Nanobody variants against aspartate racemase

The target was aspartate racemase, with this sequence: MKTIGILGGMSAASTQIYYRHLCLLTRQRLGGLHSPSLLIRSLDFAAIEALQAADAWAEAGRILNAEARALERGGADLLVLATNTMHREAEAMMQGVRLPLVHIADATAEAVVKGGCRRPGLMATGFTMAEGGFYVGRLRGRGLEVVVPEEGDRTETHRIIYEELCKEVVTEESRGKYEAIARRLVERGADCLILGCTEVGMLLDQGNVEVPVFDTTFVHCEAALAMALAGA

The starting nanobody, numbered sequentially rather than by an antibody scheme, was: ELQLVESGGGLVQAGGSLTVSCAASGDVASIQTQGWSRQAPGKERELVAEIKSYGVTLYADTVKGRFTISRDNAKNTLYLQMNSLKPEDTAMYYCAAWTYPNREITLHWGQGTQVTVSG

All structures and binding effects described here were computed, and none was measured.

The first step made A29->K/S30->R in the binder's CDR1. The starting design could not be placed reliably on the target, so neither old residue had known contacts. The predicted effect was large and positive, and the variant became the template, the best design so far and the base for further substitutions. Binder R30 lay against target D205 and G207 and formed a salt bridge with D205, while binder K29 only grazed target Q206 and G207. Pairing an arginine with this loop's aspartate probably helped fix the binder in place, although the two substitutions were not tested separately.

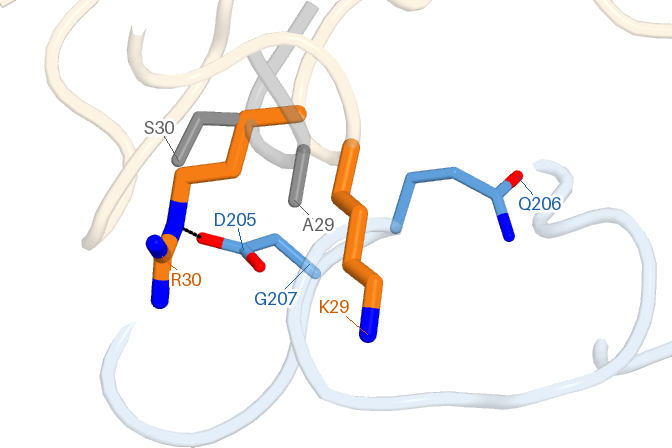
A29->K/S30->R is shown near target D205, Q206 and G207, with old side chains in gray, new ones in orange and target residues in blue. Here and below, any dashes link polar atoms that lie close in one sampled model; the description keeps to bonds found in a majority of the models.

Next came R103->L in CDR3, where the arginine rested against target I17, T198, G201 and M202. The substitution was predicted to be neutral, and the template was kept. Leucine met the same four residues, which suggested that this patch had no particular need for a positive charge.

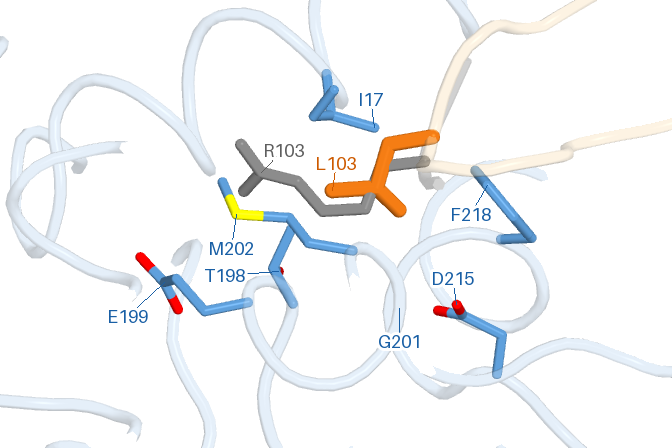
R103->L is shown with target I17, T198, G201 and M202.

The third step combined W98->N/N102->R, both in CDR3. The tryptophan had covered target H21, L24, L25 and Q28 and hydrogen-bonded to Q28, whereas N102 only skimmed target R175, G201, M202 and D205. The calculation neither favored nor disfavored the pair, so it was not adopted. Binder N98 retained only the Q28 contact and hydrogen bond. Binder R102 made a salt bridge and a backbone hydrogen bond with target D205, but approached the positive target R175. Elsewhere, binder Y100 gained hydrogen bonds to target H21 and D215 while a few other contacts lapsed, so gains and losses may have cancelled.

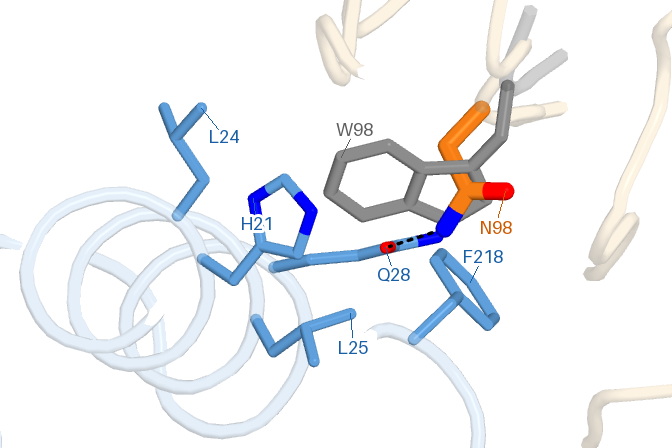
W98->N is shown with target H21, L24, L25 and Q28.

R30->T/V56->N replaced the arginine paired with target D205 and a CDR2 valine that leaned on target K114. This variant was expected to be a weaker binder than the template. It had no dependable modelled position, and therefore no contacts to interpret. Loss of the salt bridge was a plausible cause, but the more polar residue at binder position 56 may have contributed.

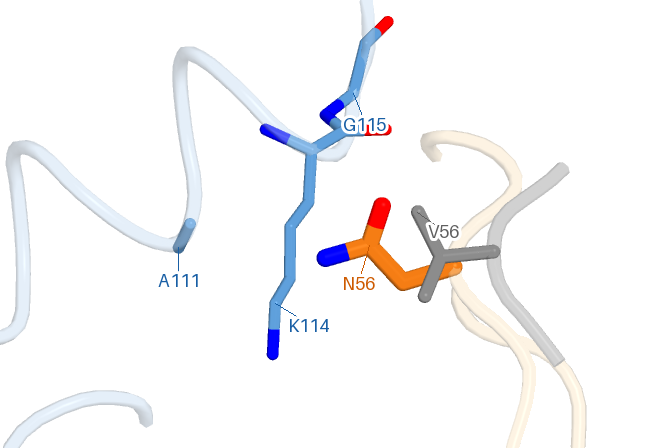
V56->N is shown with target A111, K114 and G115.

In Y54->R/R103->K, the CDR2 tyrosine had touched target G115, P212 and F214, and the arginine had occupied the patch around target I17 and M202. The pair was strongly disfavored by the calculation, and the binder's placement became uncertain. Since position 103 had accepted leucine, the likelier cause was the exchange of an aromatic ring for a charge beside a largely nonpolar surface.

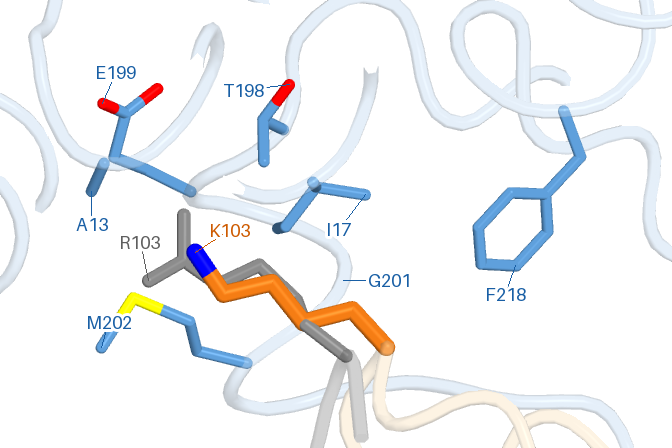
R103->K is shown with target I17, T198, E199 and M202.

R103->G removed altogether the side chain that met target I17, T198, G201 and M202. Predicted binding was essentially unchanged, and the template stayed. The glycine formed a backbone-to-backbone hydrogen bond with target G201, and binder N102 gained a backbone hydrogen bond with target D205. Either the arginine contributed little or these bonds made up for it.

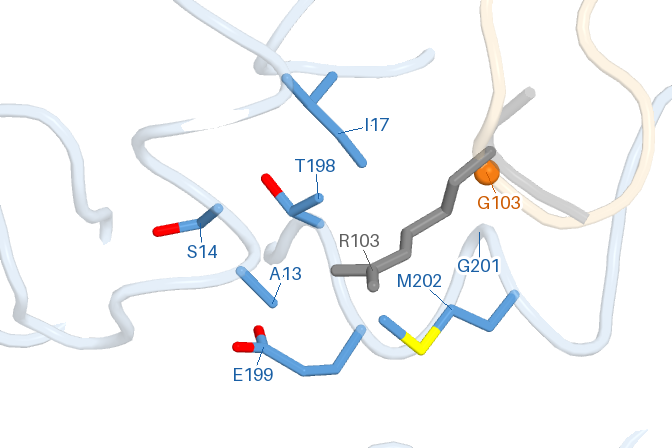
R103->G is shown with target I17, T198, G201 and M202.

The seventh step was T33->I/I105->L. In CDR1, T33 had no persistent contact with the target, while I105 in CDR3 touched target H21, L24 and F218 and had a backbone hydrogen bond with target R20. The pair was predicted to be highly beneficial and became the new template. Binder I33 reached target F218, as did the neighboring binder Q32, and L105 settled against target H21, L25 and F218. Binder Y54 also traded target P212 for A111 and K114. Better nonpolar enclosure of the F218 ring was a likely explanation, though neither substitution could be credited alone.

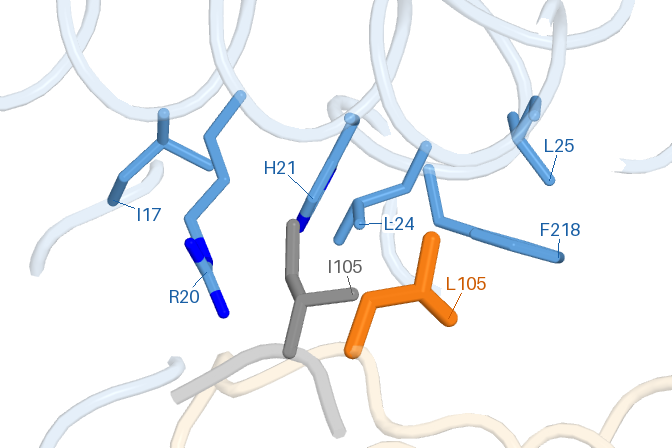
I105->L is shown with target R20, H21, L24, L25 and F218.

On this template, W98->S changed the tryptophan lying across target L24, L25 and Q28. The predicted effect was strongly negative. Serine scarcely reached Q28, and the binder's framework residue W109 lost its own contact there. Binder L107 now met target L24, but apparently could not replace a broad ring over the helix's leucines.

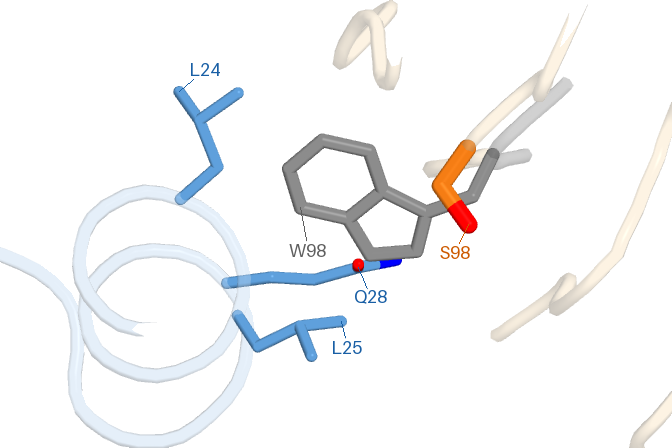
W98->S is shown with target L24, L25 and Q28.

I33->E/E50->D altered the isoleucine on target F218 and a CDR2 glutamate in marginal contact with target Q28. A much weaker binder was expected from this pair. Binder D50 remained just as marginal, but E33 sat near the like charge of target E222, and both it and binder Q32 were out of contact with F218. Putting an acid in a nonpolar site next to another acid probably did most of the harm.

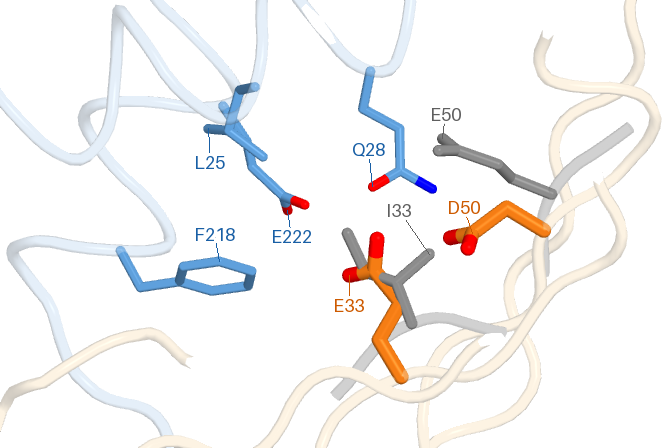
I33->E/E50->D is shown with target L25, Q28, F218 and E222.

The tenth step, Y100->W/L105->Q, changed two CDR3 residues that shared target H21 and F218, with Y100 also touching target D215 and L105 target L25. The calculation disfavored it by a wide margin. Tryptophan kept H21 and F218 but not D215, and glutamine turned to hydrogen-bond with target R20. Binder Q32 and Y54 lost contacts too. The new polar bonds seemed a poor exchange for leucine's nonpolar fit, although the bulkier ring at position 100 could also have been responsible.

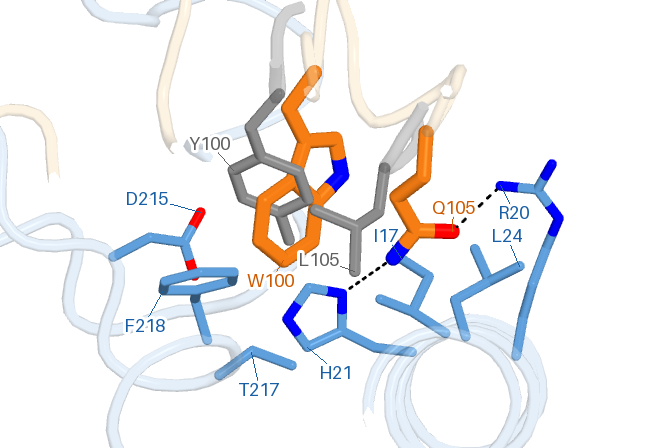
Y100->W/L105->Q is shown with target R20, H21, D215 and F218.

Y54->F/L105->Q paired the same replacement of the leucine on target H21, L25 and F218 with removal of the hydroxyl from Y54, which then touched target A111, K114, G115 and F214. It was predicted to be severely deleterious. No trustworthy arrangement of the complex emerged. Glutamine at position 105 was common to this step and the previous one, making it a suspect without clearing the phenylalanine.

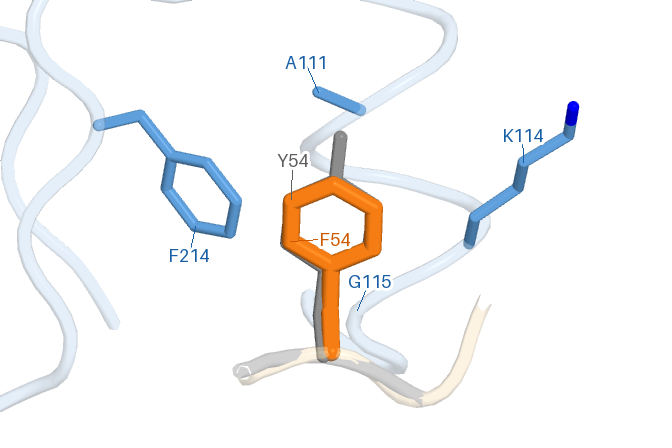
Y54->F is shown laid onto the earlier design's pose, near target A111, K114, G115 and F214.

N102->E replaced an asparagine whose contact was a backbone hydrogen bond with target D205. Here the predicted effect was negative. Glutamate preserved that bond and gained a salt bridge with target R175, but also brought its charge close to D205. Repulsion from the aspartate may have outweighed the new pairing.

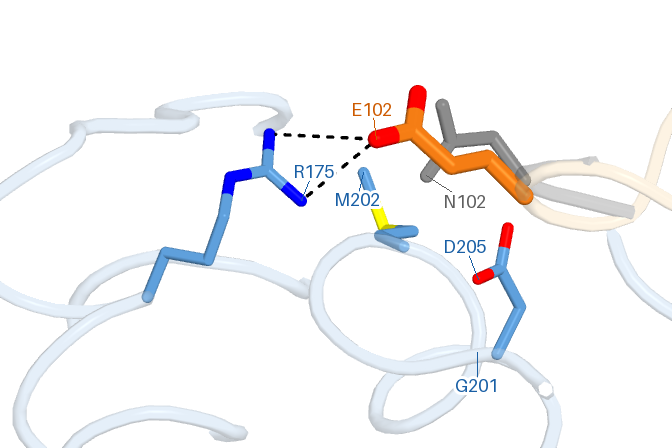
N102->E is shown with target R175, G201, M202 and D205.

The thirteenth step applied W98->N/N102->R again, now to the template carrying I33 and L105, in which W98 covered target L24, L25 and Q28 and N102 had its backbone bond with target D205. This time the pair was disfavored by the calculation. Binder N98 hydrogen-bonded to Q28 but left both leucines, and binder W109 lost Q28. Binder R102 kept the backbone bond and again neared target R175, now without a salt bridge to D205. The compensation available on the earlier template seemed to be missing, a sign that a neutral result need not transfer between backgrounds.

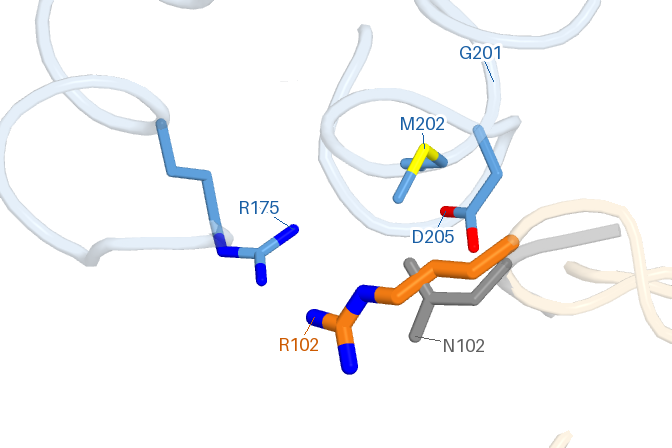
N102->R is shown with target R175, G201, M202 and D205.

Y54->Q changed only the tyrosine spanning target A111, K114, G115 and F214. The variant was expected to be a weaker binder. Of those partners glutamine retained just G115, while binder N102 added a hydrogen bond to the backbone of target G201. A flexible polar side chain probably could not cover A111 and F214 as the ring had.

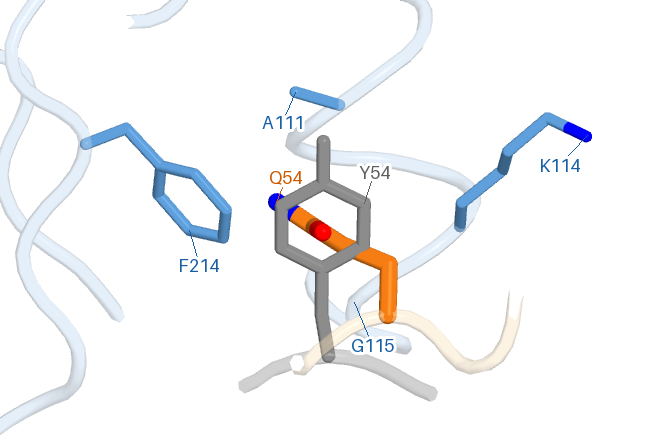
Y54->Q is shown with target A111, K114, G115 and F214.

Y54->E/W98->Y then altered both that tyrosine, with the same four partners, and the tryptophan on target L24, L25 and Q28. The predicted effect was large and negative. Binder E54 touched target K114 and G115 but not A111 or F214. Binder Y98 met Q28 and hydrogen-bonded to the backbone of L24, yet no longer lay over the leucines. Both sites gave up nonpolar contact, and either loss could have driven the result.

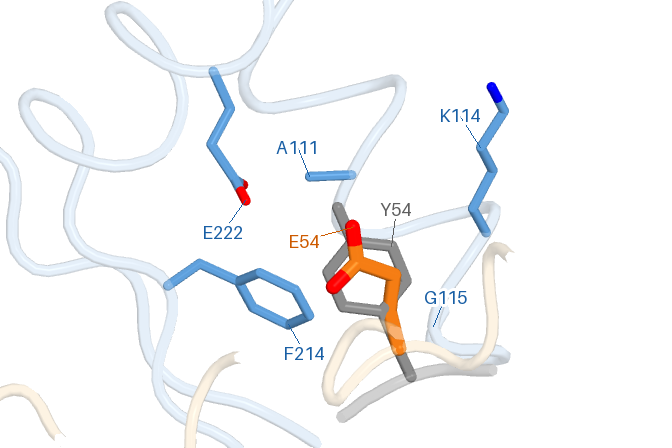
Y54->E is shown with target A111, K114, G115 and F214.

P101->R replaced a CDR3 proline that only brushed target D205. It was predicted to be beneficial, and the variant became the template. The arginine's contact with D205 was equally faint. Meanwhile binder Y54 lost target K114 and G115, binder R103 lost a hydrogen bond to the backbone of target T198, and binder K52 came near the like charge of target R29. These contacts did not explain the gain.

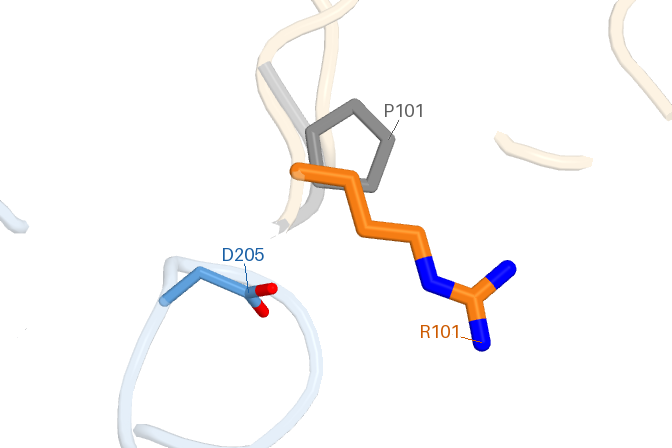
P101->R is shown with target D205.

Y54->F/Y100->H changed two tyrosines. Y54 rested on target A111 and F214, and Y100 touched target H21, D215 and F218, with hydrogen bonds to the first two. The calculation strongly disfavored the pair, leaving the template in place. Phenylalanine held F214 but exchanged A111 for target G115, and histidine kept only a contact with D215, without either hydrogen bond. The shorter histidine probably could not bridge the same target residues, although its effect was not isolated.

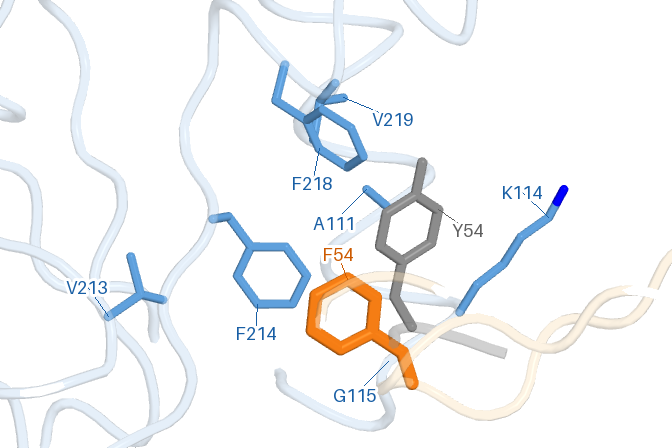
Y54->F is shown with target A111, K114, G115 and F214.

The best design overall carried A29->K/S30->R/T33->I/P101->R/I105->L. It had a confidently modelled interface and was expected to be a much stronger binder than the start. Its sequence was: ELQLVESGGGLVQAGGSLTVSCAASGDVKRIQIQGWSRQAPGKERELVAEIKSYGVTLYADTVKGRFTISRDNAKNTLYLQMNSLKPEDTAMYYCAAWTYRNRELTLHWGQGTQVTVSG

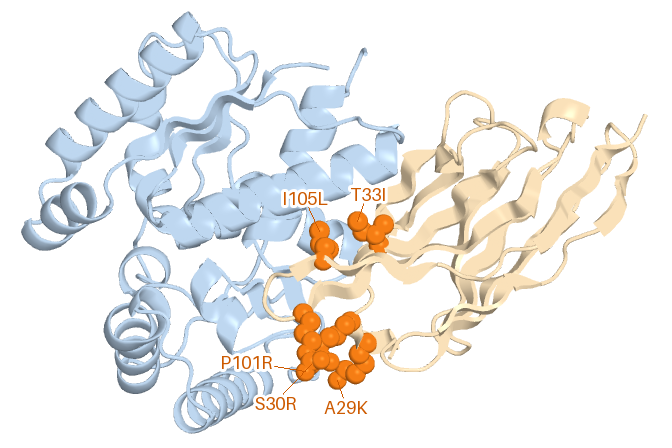
The whole final complex is shown with the target in pale blue, the binder in pale orange and the side chains that differ from the start as orange spheres.

Taken together, the predictions favored a binder that surrounded target F218 and covered the helix bearing target H21, L24 and L25. That meant aliphatic side chains at binder positions 33 and 105, tryptophan at 98, and a tyrosine at 100 able to hydrogen-bond with both target H21 and D215. Around this center they favored tyrosine at binder position 54 against target A111 and F214, and arginine at 30 paired with target D205. The final model also had binder V56 against target K114, along with contacts from positions never varied, including a salt bridge from binder K52 to target E222 and binder L47 and L58 against target R29. Arginine was preferred to proline at binder position 101 for no evident reason, while position 103 accepted leucine or glycine on an earlier template.

The calculation generally disfavored small or polar replacements at the aromatic and aliphatic positions, even when they added hydrogen bonds, though only positions 54 and 98 were tested singly. It also weighed against an acid at binder position 33, near target E222, and gave no support to either charge at binder position 102, where target R175 and D205 were both close by.